# Fitting a nanobody to a polar sheet on a bacterial lipoprotein

A surface made largely of glycine, threonine and aspartate poses an awkward chemical problem. Its short side chains offer little hydrophobic area to bury, and its polar groups need new partners when a binder displaces their water. The site on this target, a bacterial lipoprotein, was such a surface, spread over β-strands and neighbouring loops.

Target sequence: MKKLFLLLLTAFIFIGCSSDDDTIYDFIGTWSGTYEGSDKGDFNFVVASDGKLTGTMHSTVKDENYVITGNVTDTGDLTGVIGTPSDGDFHGTLTREDKKGTGGWTNSVPTPTRAGTWTGAKNKQ

Starting nanobody sequence: DVQLQESGGGLVQAGGSLRLSCAASGSVSRFLVMGWWRQAPGKEREFVARILKDGSTLLADSVKGRFTISIDSAENTLALQMNRLKPEDTAVYYCFAWHRAPYWGQGTQVTVSS

In silico complex, binder last:
């Protein structure tokens, strides 16, 4: 967490050198929220300056953690996978105006296949 | 914005087949995810199948091996081929697509009689 925060500060400086109106800037940082459906829990992820997303979902039902990785575009489109290399998807949209996100997810490991929705928001610094 | 319209539902006997189609306004290539969900009377809407932009698919365990999800690029439609239908597959089937927000179709009724 502390290391990721330092990387974001470094990446922010790097972005500033590349574009005055880089729209990915509004999405850089730590995001968290909850997910629900046939499984439920919480998640957090970090969006880096290159749009790379890394994070963790925690199931309160299974008491298990799942890795999430993916990308966020400058329009806020989020495409991600659950697991390595991929046991499911974690998709959605981040909105710069209200700093919120929504989407859906699927996870086929462990069986049975689970699916649902998620909501989240950008964390304060 | 995005409009989704399902077709192909109806009444079928157990063991039969149906093919659902979902027409979308605009190109289906714009969606991060498309899929099918269903809702039986008195139950919550449940996941059936989804297909990602890269073509990878996932189906619910209860329909795996019986249902196939695909995109027909020439027709600009999402399809769900449903084989070996069971009475428990009776539900309203909803087309779903994600492009910056979730979009749902109006639903099409599938009724499987024993």
């Amino acid at each position: 967490m502390k290391k990721l925060f330092l990387l974001l500060l470094t990446a922010f400086i790097f972005i500033g050198c590349s574009s005055d109106d880089d729209t990915i800037y509004d999405f850089i940082g730590t995001w968290s929220g909850t997910y629900e459906g046939s499984d439920k829990g919480d998640f957090n992820f970090v969006v880096a300056s290159d749009g790379k997303l890394t994070g963790t979902m925690h199931s309160t039902v299974k008491d298990e953690n799942y890795v999430i990785t993916g990308n966020v575009t400058d329009t806020g489109d989020l495409t991600g996978v659950i697991g390595t290399p991929s046991d499911g998807d974690f998709h959605g949209t981040l909105t710069r105006e209200d700093k919120k996100g929504t989407g859906g997810w699927t996870n086929s490991v462990p069986t049975p296949t689970r699916a649902g929705t998620w909501t989240g928001a950008k964390n304060k610094q | 914005d995005v409009q989704l319209q399902e077709s192909g539902g109806g009444l079928v006997q157990a063991g039969g087949s149906l093919r659902l189609s979902c027409a979308a306004s605009g190109s289906v290539s714009r969606f991060l995810v498309m899929g099918w969900w269903r809702q039986a009377p008195g139950k919550e809407r449940e996941f059936v199948a989804r297909i990602l932009k890269d073509g990878s698919t996932l189906l619910a365990d209860s329909v795996k091996g019986r249902f196939t999800i695909s995109i027909d690029s020439a027709e600009n439609t999402l399809a769900l081929q449903m084989n070996r239908l069971k009475p428990e597959d009776t539900a309203v089937y909803y087309c779903f697509a994600w492009h910056r927000a979730p979009y749902w179709g109006q639903g099409t009724q599938v009724t499987v009689s024993s």

All structures and binding outcomes here were computed from modelled complexes, not measured. Numbering is sequential along each chain and follows no antibody scheme. Each candidate was made by substituting a binder residue in the best design so far.

## 1. Aspartate in place of Leu52

Aspartate replaced Leu52 in CDR2, whose contacts were unknown because the starting nanobody could not be placed reliably. The predicted effect on binding, judged against the start, was a reduction. This candidate's placement was also uncertain, so no contact explained the loss. Leucine stayed.

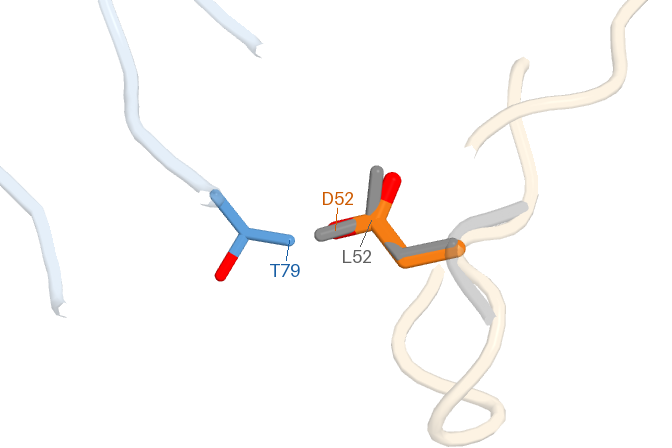
Aspartate in place of binder Leu52 near target Thr79, with the old binder laid onto the new pose (old side chain gray, new orange, target residues blue). Dashes in these pictures mark polar contacts in a single prediction; the description keeps to bonds found in a majority of the models.

## 2. Leucine in place of Arg50

Leucine removed the positive charge of Arg50, another CDR2 residue with no assignable partners. Relative to the start, this made the nanobody a poorer predicted binder. No dependable complex emerged to show why, and arginine was kept.

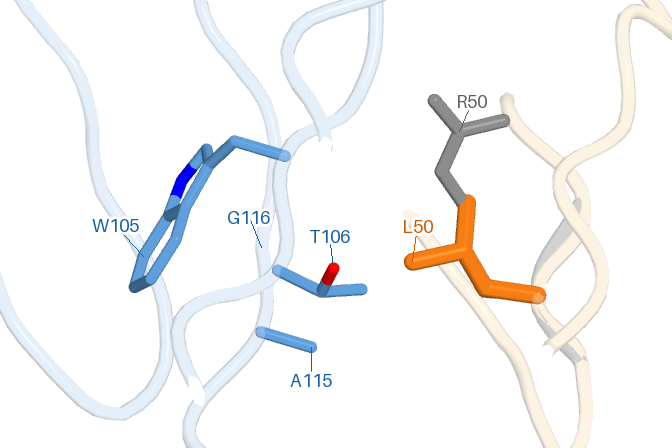
Leucine in place of binder Arg50 near target Trp105, Thr106 and Ala115, with the old binder laid onto the new pose.

## 3. Phenylalanine in place of Leu32

In CDR1, phenylalanine replaced Leu32, whose contacts were likewise undefined. Predicted binding under this substitution was greatly improved. The nanobody now took a definite position, with Phe32 against target Thr79, Asp89 and His91. A broad, flat ring probably covered this stretch of sheet better than a branched chain could. This became the best design so far.

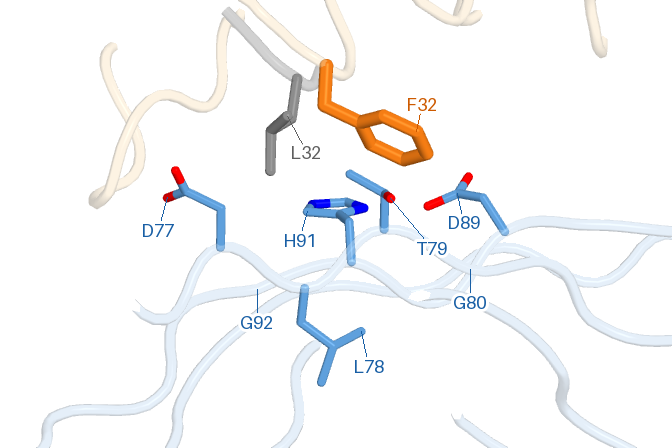
Phenylalanine in place of binder Leu32, with target Thr79, Asp89 and His91.

## 4. Serine in place of Phe32

Serine removed the ring lying on target Thr79, Asp89 and His91. What this did to predicted binding was reduce it.

Ser32 touched target Asp77 instead, and the nanobody shifted. Binder Leu58 met target Gly88 and binder Trp98 gained a hydrogen bond to target Thr93, but binder Phe47, Arg50 and Leu52 lost their respective links to target Ala115, Thr106 and Asp89. The ring apparently helped seat the wider interface, and it stayed.

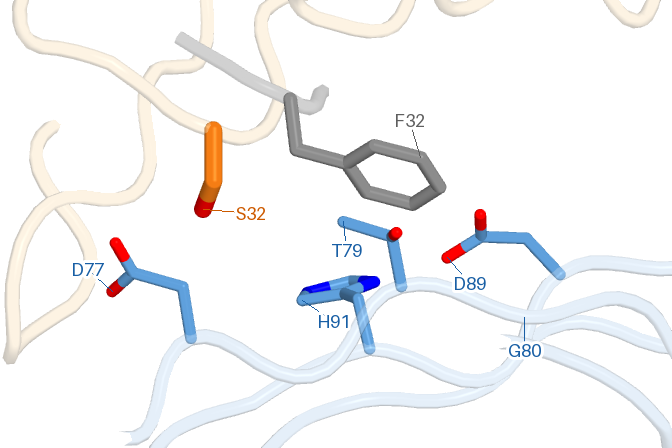
Serine in place of binder Phe32, with target Asp77, Thr79, Asp89 and His91.

## 5. Lysine in place of Arg50

Lysine replaced Arg50, which now formed a salt bridge with target Asp89 and a hydrogen bond to target Thr106. With lysine introduced, what we saw was much looser predicted binding. The complex lost its definition although the charge was conserved, suggesting that arginine's reach and forked guanidinium group were needed to engage both partners.

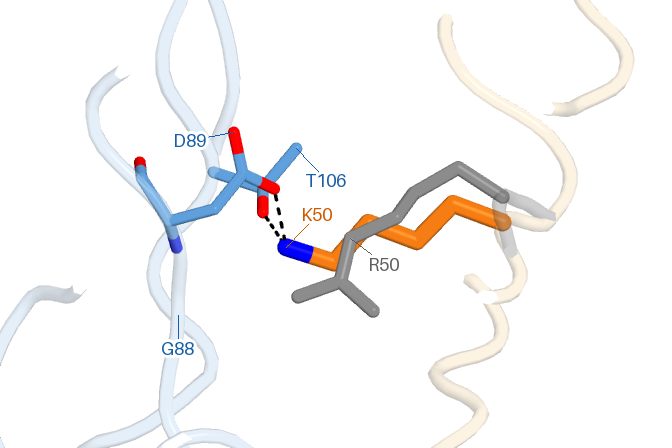
Lysine in place of binder Arg50, with target Gly88, Asp89 and Thr106.

## 6. Leucine in place of Arg50, alongside Phe32

Leucine was tried again, this time replacing an arginine modelled between target Asp89 and Thr106. The computed effect, judged against the best design so far, was a large reduction in binding. No reliable placement remained, plausibly because a hydrocarbon could supply neither polar interaction. Arg50 stayed.

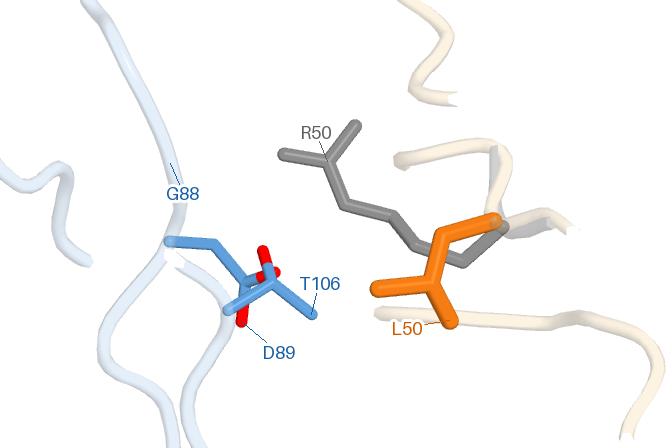
Leucine in place of binder Arg50, laid onto the earlier design's pose beside target Gly88, Asp89 and Thr106.

## 7. Valine in place of Leu52

Valine shortened Leu52, which rested against target Asp89. Relative to the best design so far, this made a far poorer predicted binder. Its position on the target became uncertain. Valine branches closer to the backbone and may have fallen short of the surface that leucine reached.

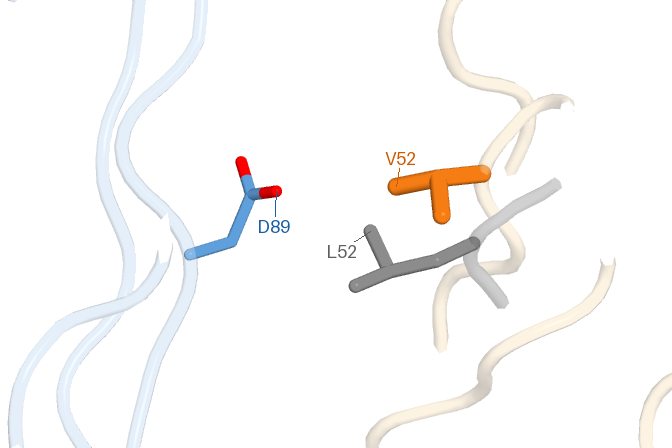
Valine in place of binder Leu52, with target Asp89.

## 8. Isoleucine in place of Val33

Isoleucine added one carbon to CDR1's Val33, which touched target His91. Modelled binding under this substitution was severely impaired, and the candidate had no trustworthy placement. The fit beside the histidine may have left no spare room, though one substitution could not establish that. Valine stayed.

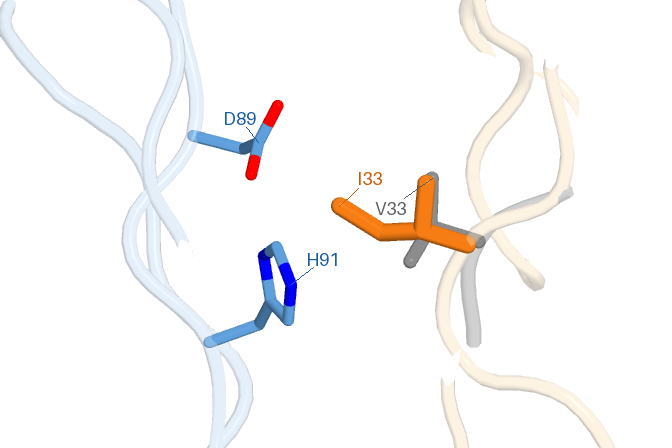
Isoleucine in place of binder Val33, with target Asp89 and His91.

## 9. Asparagine in place of Phe32

Asparagine put a small amide where Phe32 covered target Thr79, Asp89 and His91. What this did to predicted binding was reduce it sharply. The model no longer settled on a clear arrangement. An amide is flat, but it presumably lacked the ring's area and nonpolar character.

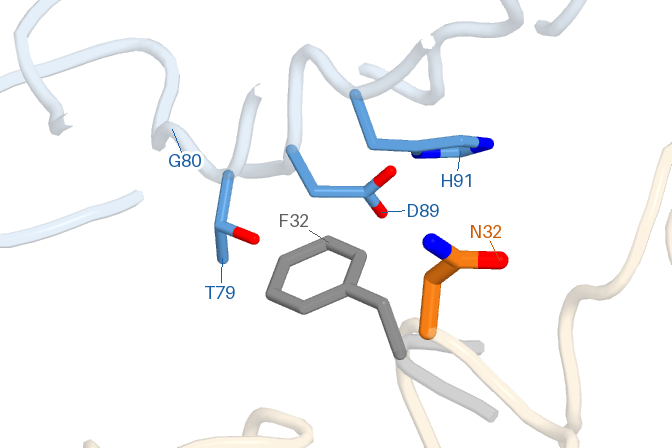
Asparagine in place of binder Phe32, with target Thr79, Gly80, Asp89 and His91.

## 10. Threonine in place of Phe32

Threonine offered a methyl and a hydroxyl in exchange for the ring spanning target Thr79, Asp89 and His91. On introducing it, we saw looser predicted binding.

Thr32 kept only the contact with target Thr79. As with serine, binder Trp98 gained a hydrogen bond to target Thr93, while binder Phe47, Arg50 and Leu52 lost their links to target Ala115, Thr106 and Asp89. A short side chain seemed unable to span the patch, so Phe32 remained.

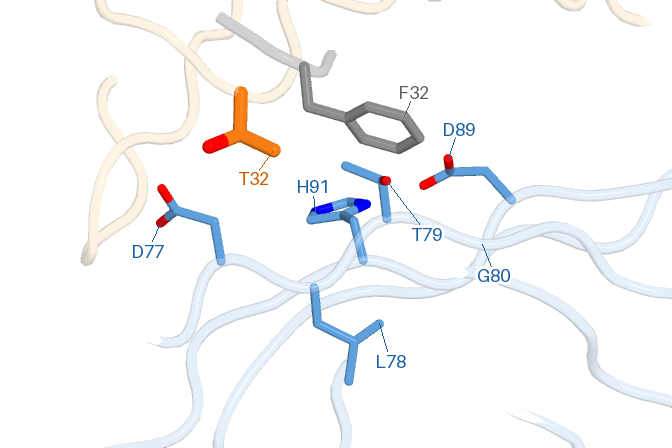
Threonine in place of binder Phe32, with target Thr79, Asp89 and His91.

## 11. Glycine in place of Arg100

Glycine replaced CDR3's Arg100, which formed a salt bridge with target Asp77 and hydrogen bonds to the side chain and backbone of target Thr75. The predicted effect on binding, judged against the best design so far, was a large improvement.

The Gly100 backbone hydrogen-bonded to target Thr93. CDR2 also engaged target Pro85: binder Arg50 bonded to its backbone, while binder Leu52 and Ser56 settled against it. The long arginine, despite its attractive contacts, may have held the nanobody away from a closer fit, or glycine's flexibility may have let the loop adjust. Gly100 was carried forward with Phe32.

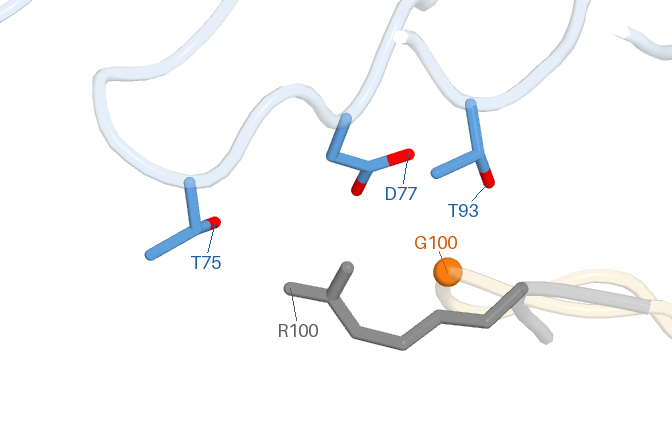
Glycine in place of binder Arg100, with target Thr75, Asp77 and Thr93.

## 12. Tyrosine in place of Leu58

Tyrosine replaced CDR2's Leu58, which lay against target Ser108 and Thr113. Relative to the best design so far, this made a much poorer predicted binder. It could not be positioned with confidence, perhaps because the long, rigid ring crowded the target's loops. Leucine stayed.

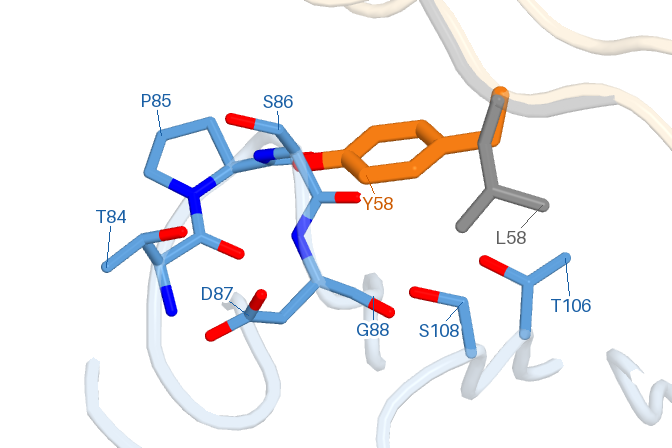
Tyrosine in place of binder Leu58, laid onto the earlier design's pose near target Pro85, Ser86, Asp87 and Ser108.

## 13. Proline in place of Leu58

Proline replaced the same leucine that touched target Ser108 and Thr113. Predicted binding was heavily impaired. The nanobody adopted a different orientation, with Pro58 against target Pro85. Proline restricts the backbone and lacks an amide hydrogen, so it may have distorted this segment as well as removing leucine's packing.

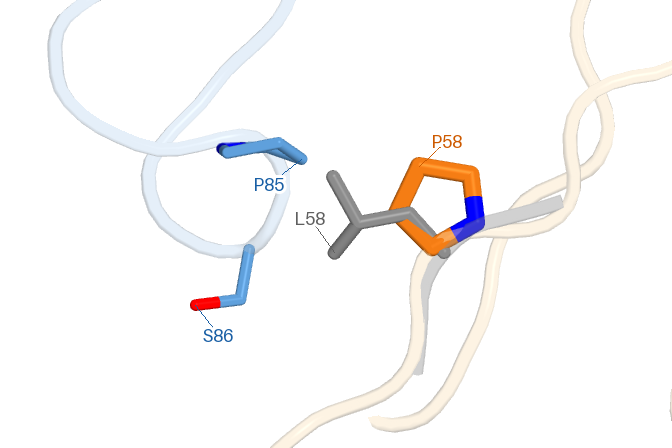
Proline in place of binder Leu58 near target Pro85 and Ser86, with the old binder laid onto the new pose.

## 14. Aspartate in place of Arg50

Aspartate reversed the charge of Arg50, which by now linked target Asp89, Thr106 and the Pro85 backbone. What this did to computed binding was reduce it drastically, leaving no dependable complex. A short carboxylate probably could not span those partners and would have repelled target Asp89. Arginine was kept.

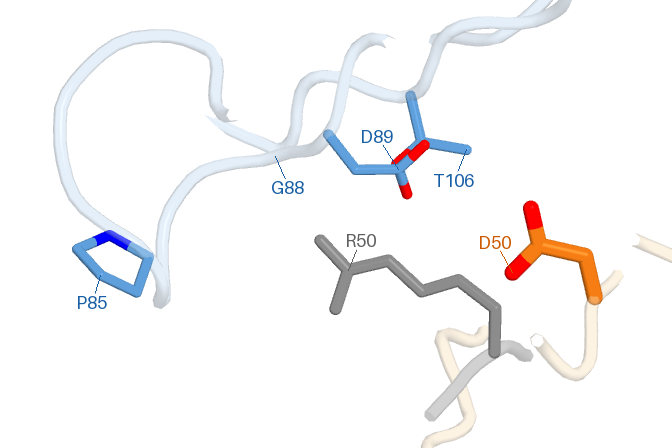
Aspartate in place of binder Arg50, with target Pro85, Asp89 and Thr106.

## 15. Tryptophan in place of Leu52

Tryptophan replaced Leu52, now in contact with target Pro85 and Asp89. Once it was introduced, we saw far looser predicted binding, with no clear placement. The indole was probably too bulky. Together with the valine and aspartate results, this suggested a preference for a nonpolar side chain of leucine's size.

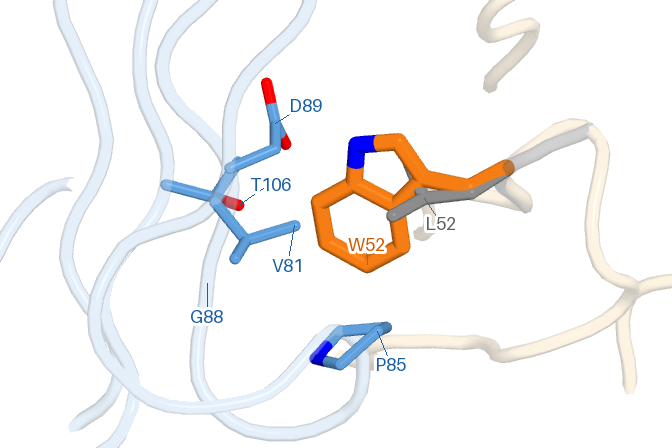
Tryptophan in place of binder Leu52, laid onto the earlier design's pose near target Val81, Pro85 and Asp89.

## 16. Tyrosine in place of His99

Tyrosine replaced His99, a CDR3 residue with no consistent partner on the target. The predicted effect on binding, judged against the best design so far, was an improvement. Tyr99 made no lasting target contact either, so contacts did not explain the gain. It might have steadied the loop bearing binder Trp98 and Gly100. Tyr99 was carried forward.

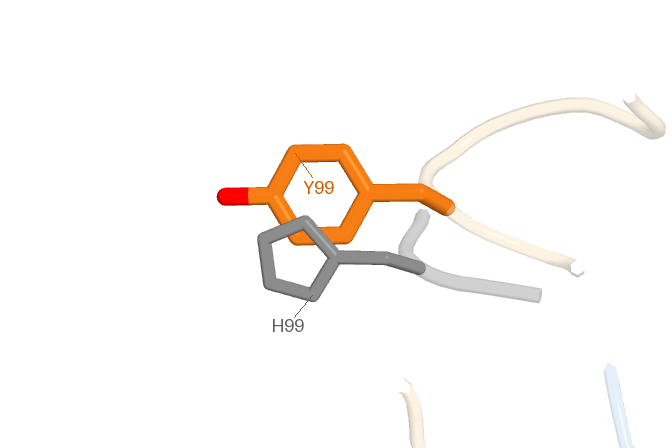
Tyrosine in place of binder His99, with no target residue close enough to be drawn.

## 17. Asparagine in place of Trp98

Asparagine replaced CDR3's Trp98, which lay across target His91, Gly92, Thr102 and Gly103 and hydrogen-bonded to target Thr93. This made the nanobody a far poorer predicted binder than the best design so far, and its placement became unreliable. Glycines leave a sheet's backbone exposed, and the indole likely covered that open patch as a small amide could not. Tryptophan stayed.

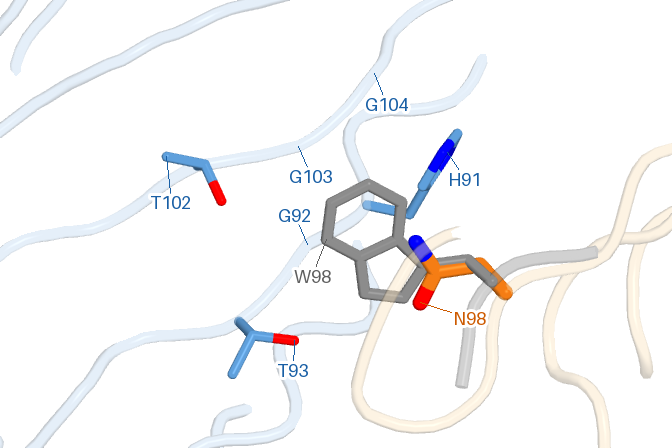
Asparagine in place of binder Trp98, laid onto the earlier design's pose near target His91, Gly92, Thr93 and Gly103.

## 18. Isoleucine in place of Leu58

Isoleucine moved the branch point of Leu58, which still touched target Ser108 and Thr113. Predicted binding was essentially preserved. Ile58 kept the contact with target Ser108 and exchanged target Thr113 for Ser86 and Asp87. An aliphatic chain of the same size apparently found comparable packing, but with no clear gain, leucine stayed.

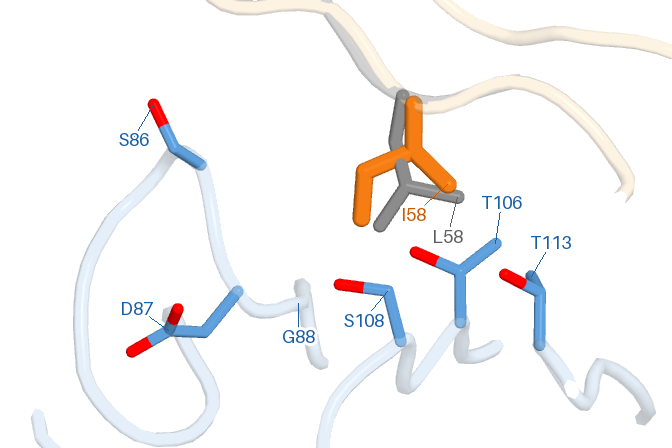
Isoleucine in place of binder Leu58, with target Ser86, Asp87, Ser108 and Thr113.

## What this target wants from a binder

The best design overall carried phenylalanine in place of Leu32, glycine in place of Arg100 and tyrosine in place of His99. It was predicted to bind far better than the start, through a confidently modelled interface.

Final nanobody sequence: DVQLQESGGGLVQAGGSLRLSCAASGSVSRFFVMGWWRQAPGKEREFVARILKDGSTLLADSVKGRFTISIDSAENTLALQMNRLKPEDTAVYYCFAWYGAPYWGQGTQVTVSS

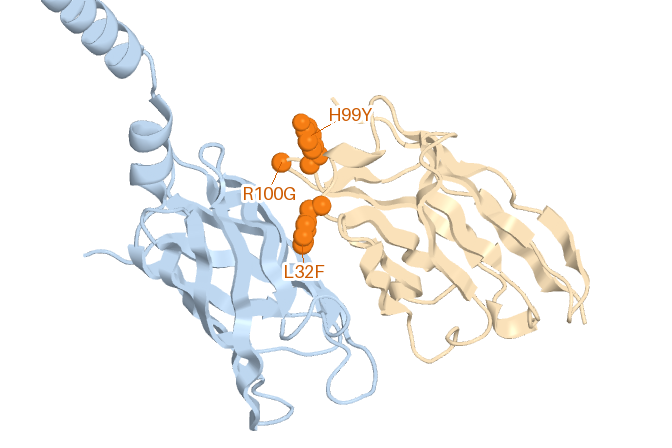
The whole final complex, with the target pale blue, the binder pale orange and side chains that differ from the start as orange spheres.

The predictions favored aromatic rings on the target's sheet. In the final model, binder Phe32 covered target Thr79 and His91, while binder Trp98 lay over target Gly92 and Gly103 and bonded to Thr93. The compact binder Val33 also met target His91. The favored polar anchor was binder Arg50, joining target Asp89, Thr106 and the Pro85 backbone, a role that even lysine did not fill.

Around these, the models preferred medium aliphatic side chains: leucine at binder position 52, and leucine or isoleucine at 58. In CDR3 they favored glycine at 100, with its backbone bonded to target Thr93, and tyrosine at 99, for reasons that remained unclear. Binder Ser56 and Leu59, along with framework residues Phe47 and Asp61, also contacted the target but were never varied.

The predictions argued against small polar residues at binder positions 32 and 98, against isoleucine at 33, and against giving up Arg50. They also disfavored smaller, acidic or much bulkier residues at 52, tyrosine or proline at 58, and keeping arginine at 100 merely for its salt bridge.